Mutating a nanobody against PncC

The target is nicotinamide-nucleotide amidohydrolase PncC from Alphaproteobacteria: MFDTQLMGKAEEILSIGRERHLRIAAAESCTGGLIAALLTEIPGSSSVIGRSFVTYSNRAKREVLGVDVDILKEHGAVSEAVVRAMARNTFDMTTAHLTVAVSGIAGPGGGSDDKPVGTVHMATAMKDDVIHQCCQFGDIGRSAVRIATVHAATDMLLDRLKN

The starting binder is a 117-residue nanobody: DVQLVESGGGVVQPGGSLRLSCVASGYPLGISAAGWYRQAPGKEREKVAHINILGLTIYADSAKGRFTISRDESKNTVYLQMNSLRPEDTAAYYCRAQFYGSDDSYWGQGTLVTVSS

Folding the sequences together gives this model.
């Protein structure tokens, strides 16, 4: 299901989380649950992963994650403002010490000049801060954009855990 | 017509308590998620508390430990219990709610809270 590189990163995330007694949660849109699937593929992951949210629609982002309709209307679901809110609110409403959120355009449709297919925003939240990143993966295919997002999200998680 | 009507505001001394209520009417289904916002004169409106469709809650740092959001689905009502009130809590307080089956969020007209000695 996941390549050796991703499995290795997931193992490292879980090892650090277990050693430091940290809990991790994800809030996913374009990846549809693939980040949670990767992390839970590792045996013993339940000591680190408690819950994650798949908020594939704007209604779900509002109802489940409490993302304000105003920032969804102003910035769109695939935006720094929305993904920061997704990560922050997931942190605030759960017992997680670190959260990651992703929102992007996997294609083949849904792109625009400002946000072409392959645009993915992601953010991580901890107690005191939120760190954001925007990736431009290009129109490389729907599944490829989703997997590239999983790679980038796991890299963000590792960076937060190692600092 | 969808309406959210806040009540329970008023004048209270520092350290006091108030319970705000927001009663929803005019929509066939109930509240799925809701929040309380406040706006002091000359300031931007800020989220104070939110309760999601699963009953999970979020609080602003300024409200944690002092305020509690809850809802009563049988009365189509959302509450904000405010304890240990401070002068800086003085603001107009607004309910914002979403309903099952709706793609929109609705605002109440607000209720005034004044904390002064």
């Amino acid at each position: 299901m996941f390549d050796t590189q991703l499995m290795g990163k997931a193992e490292e995330i879980l090892s650090i989380g277990r050693e430091r007694h940290l809990r991790i949660a994800a809030a996913e849109s374009c990846t549809g649950g693939l980040i949670a699937a990767l992390l839970t593929e590792i045996p013993g992951s339940s000591s680190v992963i408690g819950r994650s949210f798949v908020t594939y629609s704007n209604r779900a982002k509002r109802e489940v994650l409490g993302v304000d309709v105003d920032i969804l209307k102003e910035h769109g679901a695939v935006s720094e403002a929305v993904v920061r809110a997704m990560a922050r609110n997931t942190f605030d409403m759960t017992t997680a010490h670190l959260t990651v959120a992703v929102s992007g355009i996997a294609g083949p449709g849904g792109g625009s000049d400002d946000k072409p297919v392959g645009t993915v925003h992601m953010a991580t939240a901890m107690k005191d801060d939120v760190i954001h990143q925007c990736c431009q993966f290009g129109d490389i295919g729907r599944s490829a954009v989703r997997i590239a997002t999983v790679h980038a999200a796991t890299d963000m998680l590792l960076d937060r855990l190692k600092n | 017509d969808v309406q959210l009507v806040e009540s329970g505001g008023g004048v209270v001394q520092p350290g006091g308590s108030l319970r705000l209520s927001c009663v929803a009417s005019g929509y066939p289904l109930g509240i799925s998620a809701a929040g309380w916002y406040r706006q002091a004169p000359g300031k931007e409106r800020e989220k104070v508390a939110h309760i999601n469709i699963l009953g999970l809650t979020i609080y602003a740092d300024s409200a944690k430990g002092r305020f509690t959001i809850s809802r009563d689905e049988s009365k189509n009502t959302v509450y904000l219990q405010m304890n240990s009130l401070r002068p800086e809590d003085t603001a107009a307080y607004y309910c914002r709610a979403q309903f099952y089956g709706s793609d929109d969020s609705y605002w109440g007209q607000g209720t005034l809270v004044t904390v002064s000695s």

The site is largely helical. It includes the charged target residues Arg59, Arg62, Glu63, Asp68 and Asp70, accessible backbone at Val64 and Gly66, and a nonpolar patch at Phe53 and Met93. Below, target residues are labelled as such, and all others are the binder's. Numbering runs sequentially along each chain, without an antibody scheme.

All structures and outcomes here are computed predictions, not measurements. Each mutant is made from, and compared with, the baseline, meaning the best design so far.

Does Asn52Ile with Arg96Leu raise binding?

Result: It doesn't; predicted binding falls sharply. Asn52 in CDR2 hydrogen-bonds to the backbone of target Val64, and Arg96 in CDR3 forms a salt bridge with target Asp70. Neither nonpolar replacement can make such bonds, but the mutant cannot be placed reliably, so the cause is uncertain.

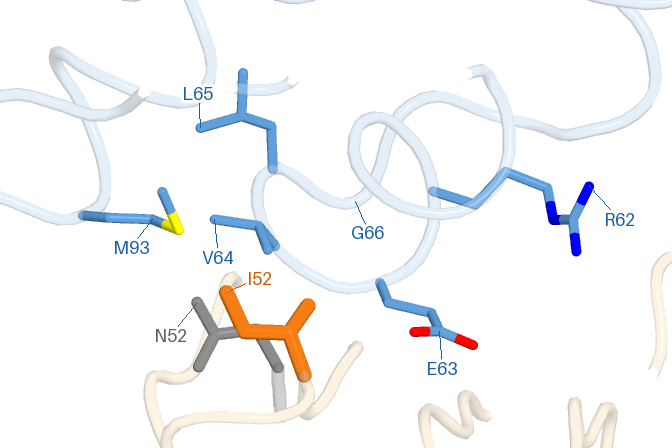
Asn52Ile near target Val64 and Gly66, with the old side chain gray, the new one orange and target residues blue. The close-ups each come from a single predicted structure, whose polar contacts are dashed; the text counts only contacts that most of the models share.

Do Gln98Leu and Ser105Asp reduce the binder's affinity?

Result: No, predicted affinity increases, and this mutant becomes the baseline. In CDR3, Leu98 gives up glutamine's hydrogen bond to target Arg62 and rests against target Arg62 and Glu63. Where Ser105 only grazes the surface, Asp105 forms a salt bridge with target Arg62 and contacts target Val69. Either the packing or the charge pairing could account for the gain.

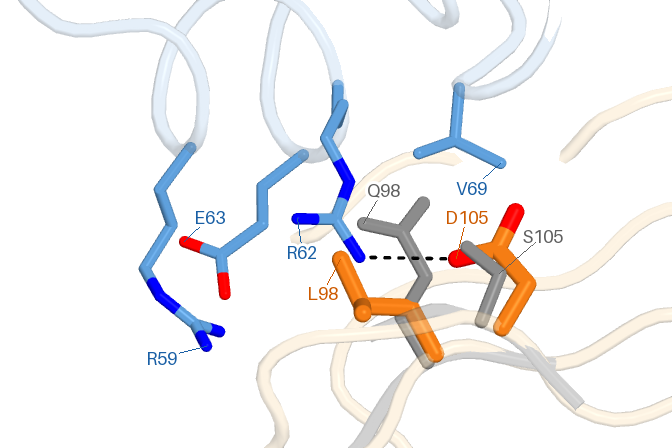
Gln98Leu and Ser105Asp with target Arg62, Glu63 and Val69.

True or false: His50Phe would boost affinity?

Result: True, computed affinity goes up, and Phe50 is carried forward. Both rings at this CDR2 position lie against target Gly66. Glycine leaves its backbone exposed, and the larger, less polar phenyl ring may cover it better.

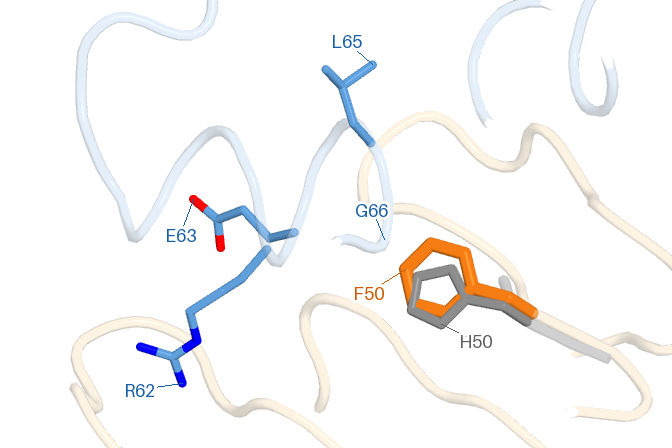
His50Phe beside target Leu65 and Gly66.

Would Leu29Gly with Phe50His strengthen the binder's grip?

Result: No, the modelled grip weakens. Position 29 in CDR1 has no lasting target contact either way, and His50 still meets target Gly66. Undoing the previous gain is the likely cause, though glycine may also loosen CDR1.

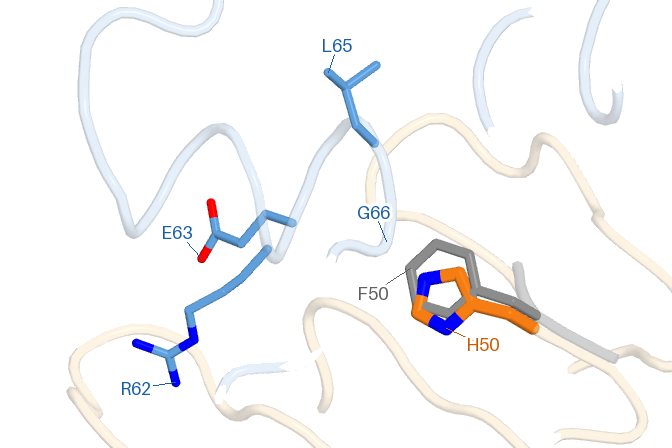
Phe50His beside target Leu65 and Gly66.

Is the mutant with Leu98Lys and Asp103Tyr going to bind worse?

Result: Yes, far worse in the prediction, with no dependable bound arrangement. In the baseline, Leu98 lies against target Arg62 and Glu63, while Asp103 in CDR3 pairs with target Arg59 and has a backbone hydrogen bond with target Arg62. Adding positive charge and removing negative charge probably suits these arginines poorly.

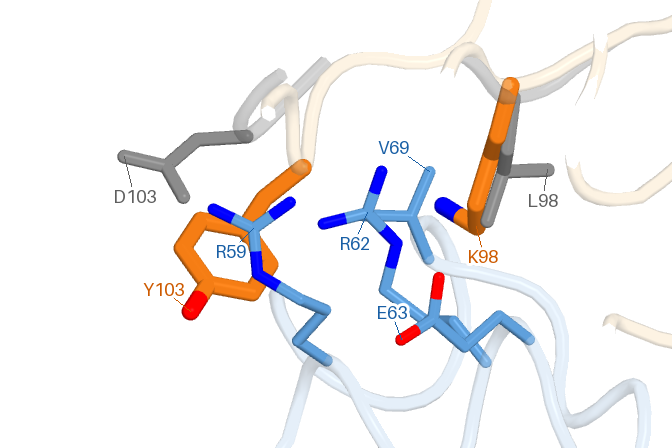
Leu98Lys and Asp103Tyr laid onto the baseline's pose, near target Arg59, Arg62 and Glu63.

If we swap in Phe50Ile and Ile58Gln, does the binder hold on any differently?

Result: Yes, it is predicted to lose much of its hold. Ile50 lacks the ring's steady contact with target Gly66, and framework Lys47 loses its bonds to target Gly66 and Asp68. Gln58 in CDR2 still touches target Asn89, Asp92 and Met93, but is more polar than isoleucine. A branched side chain at 50 may replace a flat ring poorly, though the two effects are not separated.

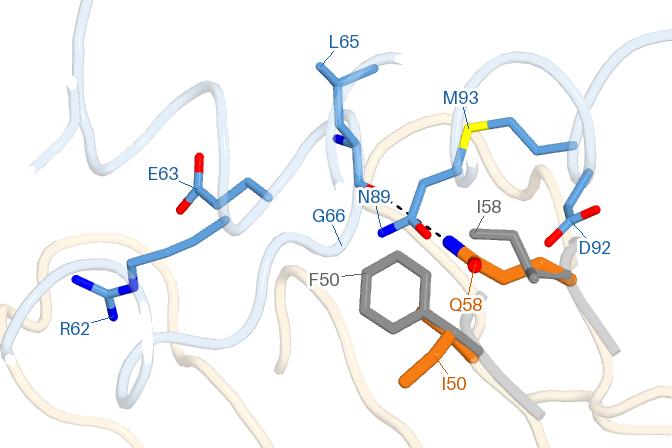
Phe50Ile and Ile58Gln with target Gly66, Asn89, Asp92 and Met93.

Does Asn52Tyr with Thr57Asn raise binding?

Result: It doesn't; computed binding drops steeply, and no trustworthy pose emerges. Thr57 in CDR2 only skims target Asp92 and Met93, whereas Asn52 bonds to the backbone of target Val64. The likelier problem is that bulky tyrosine cannot fit where the small amide does.

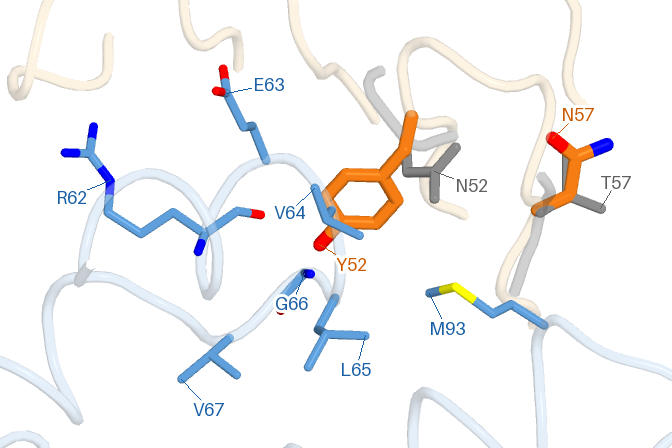
Asn52Tyr and Thr57Asn laid onto the baseline's pose, near target Val64 and Met93.

Do Ser32Gly and Ala33Leu reduce affinity?

Result: Yes, predicted affinity decreases greatly. These CDR1 residues both lose target Glu63, which Ser32 hydrogen-bonds and Ala33 nestles against. Leu33 merely brushes target Arg62. Framework Tyr37 and Lys47 also release target Asp68, and Lys47 releases target Gly66, suggesting that the binder shifts.

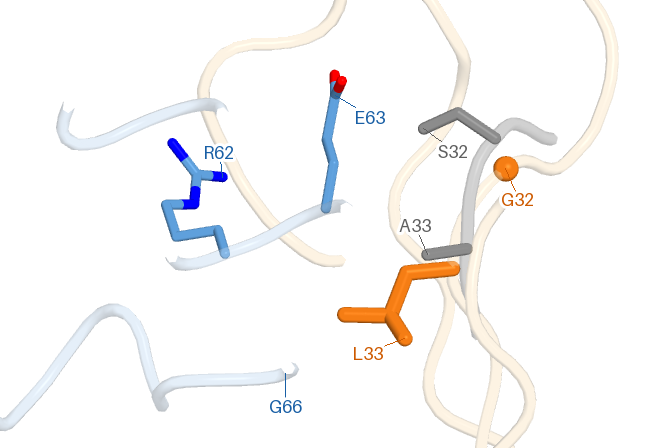
Ser32Gly and Ala33Leu with target Arg62, Glu63 and Gly66.

True or false: Phe50His with Asp105Ser would boost affinity?

Result: False; modelled affinity goes far down. His50 still lies on target Gly66. Asp105 only lightly touches target Arg62 and Val69 in this baseline, and Ser105 keeps just the latter touch, while Ser32 gains packing against target Glu63. These small changes do not explain so large a loss, although both mutations revert parts of earlier improvements.

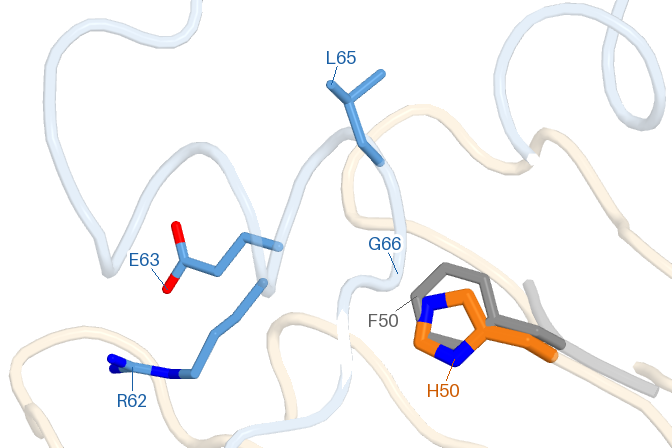
Phe50His near target Glu63 and Gly66.

Would Ala33Pro with Asp105Tyr strengthen the grip?

Result: No, the predicted grip is much weaker, and the binder's placement becomes uncertain. Proline may distort CDR1 where Ala33 meets target Glu63. Tyrosine, meanwhile, removes a negative charge and adds bulk near target Arg62 and Val69.

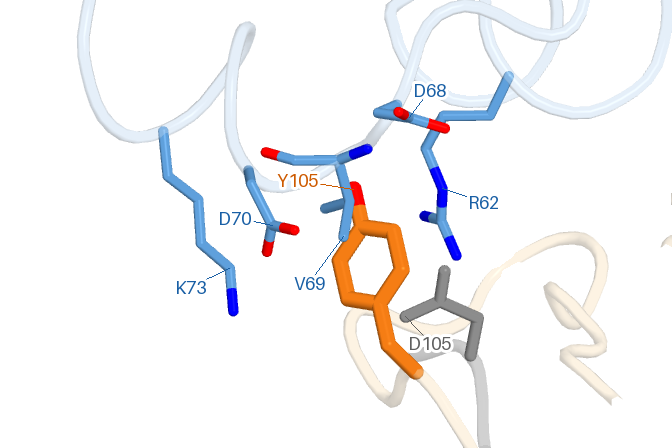
Asp105Tyr laid onto the baseline's pose, near target Arg62, Val69 and Lys73.

Is the mutant with Arg96Tyr and Phe99Leu going to bind worse?

Result: No, it is predicted to bind better and becomes the baseline. Tyr96 abandons arginine's salt bridges with target Asp68 and Asp70 and only grazes target Arg62 and Val69. In the same loop, Leu99 makes a backbone hydrogen bond with target Arg59, which Phe99 scarcely reaches.

Elsewhere, Ser32 gains packing against target Glu63 and Asp105 against target Arg62, while Asp103 loses its bonds to target Arg59 and Arg62. CDR3 may settle into a better overall fit, but neither mutation can be credited alone.

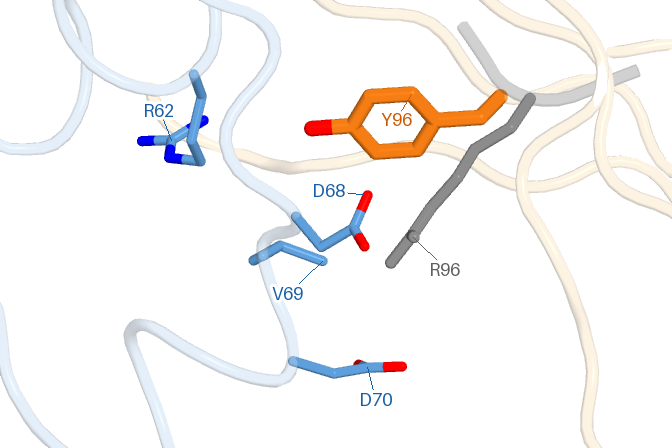
Arg96Tyr with target Arg62, Asp68, Val69 and Asp70.

If we swap in Ile58Asn and Ser102Asp, does the hold change?

Result: Yes, the computed hold loosens. Asn58 trades packing against target Asn89 for a hydrogen bond and still contacts target Asp92 and Met93; Phe50 now reaches that methionine too. Asp102 in CDR3 keeps serine's backbone hydrogen bond with target Arg59. The new contacts may not repay the loss of isoleucine's nonpolar surface, or Asp102 may carry its own cost.

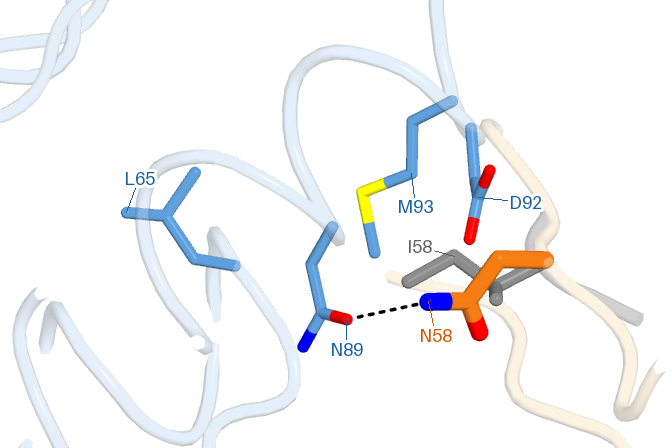
Ile58Asn with target Asn89, Asp92 and Met93.

Does Thr57Ser with Ser102Thr raise binding?

Result: It doesn't; predicted binding is about flat, so the baseline stays. Both swaps keep a small hydroxyl side chain. Position 57 still skims target Asp92 and Met93, and position 102 retains its backbone bond with target Arg59. Asp103 gains salt bridges to target Arg59 and Arg62 without evident net benefit.

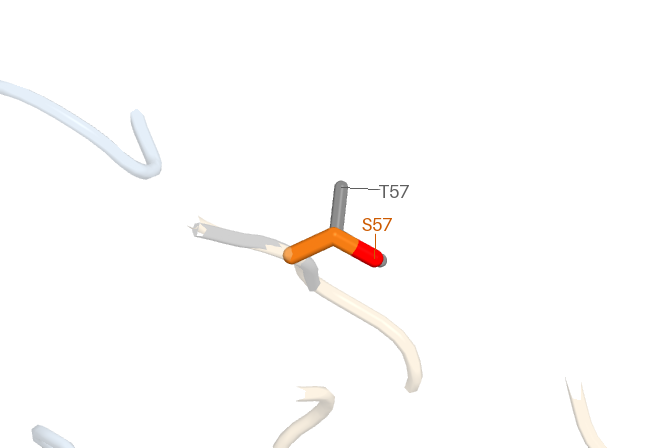
Thr57Ser, with no target residue near enough to be drawn.

Do Ile53Met and Leu56Ile reduce affinity?

Result: Yes, modelled affinity decreases. In CDR2, Met53 touches target Glu63 and Val64 but loses the backbone-to-backbone hydrogen bond with that glutamate. Ile56 keeps target Met93 but loses target Phe53. Asp103 gains a backbone bond with target Arg62, while Ser32 and Asp105 lose packing against target Glu63 and Arg62, respectively. Since both swaps stay nonpolar, shape seems to matter here.

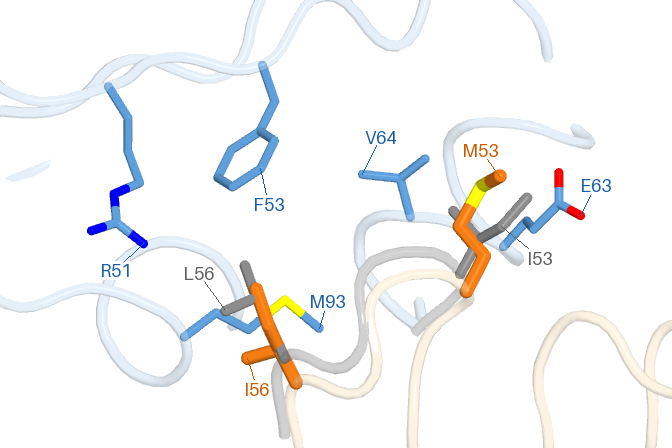
Ile53Met and Leu56Ile with target Phe53, Glu63, Val64 and Met93.

True or false: Asp105Glu would boost affinity?

Result: False; predicted affinity goes down. Glu105 keeps the salt bridge with target Arg62 and the contact with target Val69, and adds a salt bridge to target Lys73. However, it no longer packs against the arginine. With charge unchanged, the closer fit of the shorter aspartate probably matters more than the extra pairing.

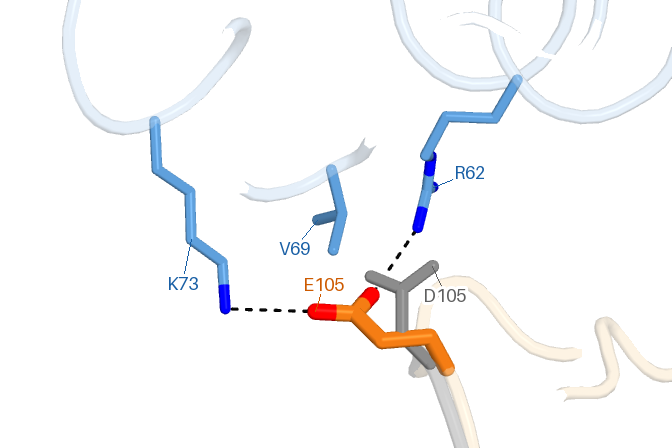
Asp105Glu with target Arg62, Val69 and Lys73.

Would Ser102Asp with Asp105Ser strengthen the grip?

Result: No, the computed grip weakens. Position 102 keeps its backbone bond with target Arg59, and Asp103 gains one with target Arg62. Ser105, however, loses the salt bridge and only brushes target Arg62 and Val69. Negative charge at 102 apparently cannot stand in for it at 105.

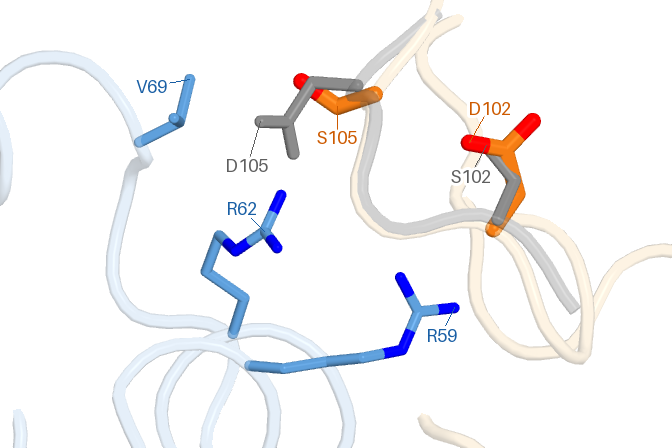
Ser102Asp and Asp105Ser with target Arg59, Arg62 and Val69.

Is the mutant with Ser32His and Asp103Ala going to bind worse?

Result: Yes, it is predicted to bind worse. Ser32 hydrogen-bonds to target Arg59 and Glu63, which the larger histidine hardly touches. Position 103 makes only glancing contact with target Arg59 and Arg62 either way, so losing serine is the likelier cause.

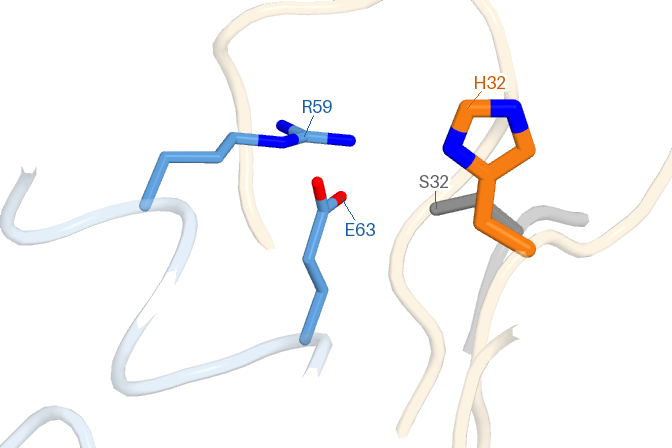
Ser32His with target Arg59 and Glu63.

The best design overall carries His50Phe, Arg96Tyr, Gln98Leu, Phe99Leu and Ser105Asp. Its interface is modelled with confidence, and it is predicted to bind far better than the start.

Its sequence is: DVQLVESGGGVVQPGGSLRLSCVASGYPLGISAAGWYRQAPGKEREKVAFINILGLTIYADSAKGRFTISRDESKNTVYLQMNSLRPEDTAAYYCYALLYGSDDDYWGQGTLVTVSS

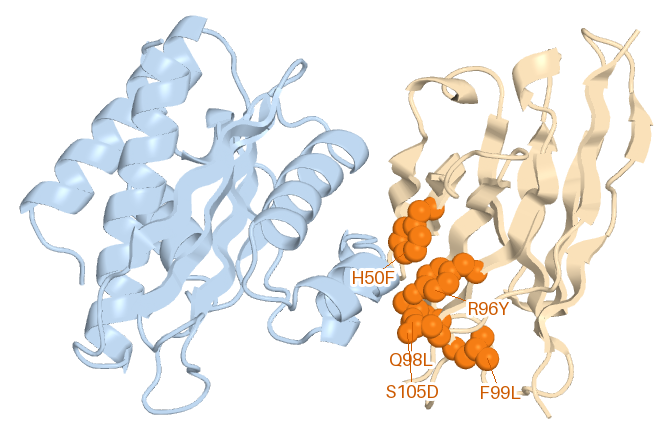
The whole final complex, with the target pale blue, the binder pale orange and side chains that differ from the start as orange spheres.

What does this target want from a binder? Around target Arg59, Arg62 and Glu63, the predictions favor small Ser32 and Ala33, nonpolar Leu98 and a short acid at 105. They favor Tyr96 and Leu99 as a pair, with positions 99 and 102 making backbone hydrogen bonds to target Arg59.

In CDR2, they favor a phenyl ring at 50 over target Gly66, a small amide at 52 for the backbone of target Val64, and Ile53 against target Glu63. Nonpolar Leu56 and Ile58 cover the patch around target Met93. Framework Tyr37, Arg45 and Lys47 supply polar partners for target Asp68 and Asp70.

The predictions disfavor histidine at 50 and glutamate at 105. Less certainly, because these mutations come in pairs, they disfavor bulk at 32, 33 or 52, polar residues at 58, positive charge at 98 and reshaping 53 and 56. Overall, they appear to reward close fit more than additional salt bridges.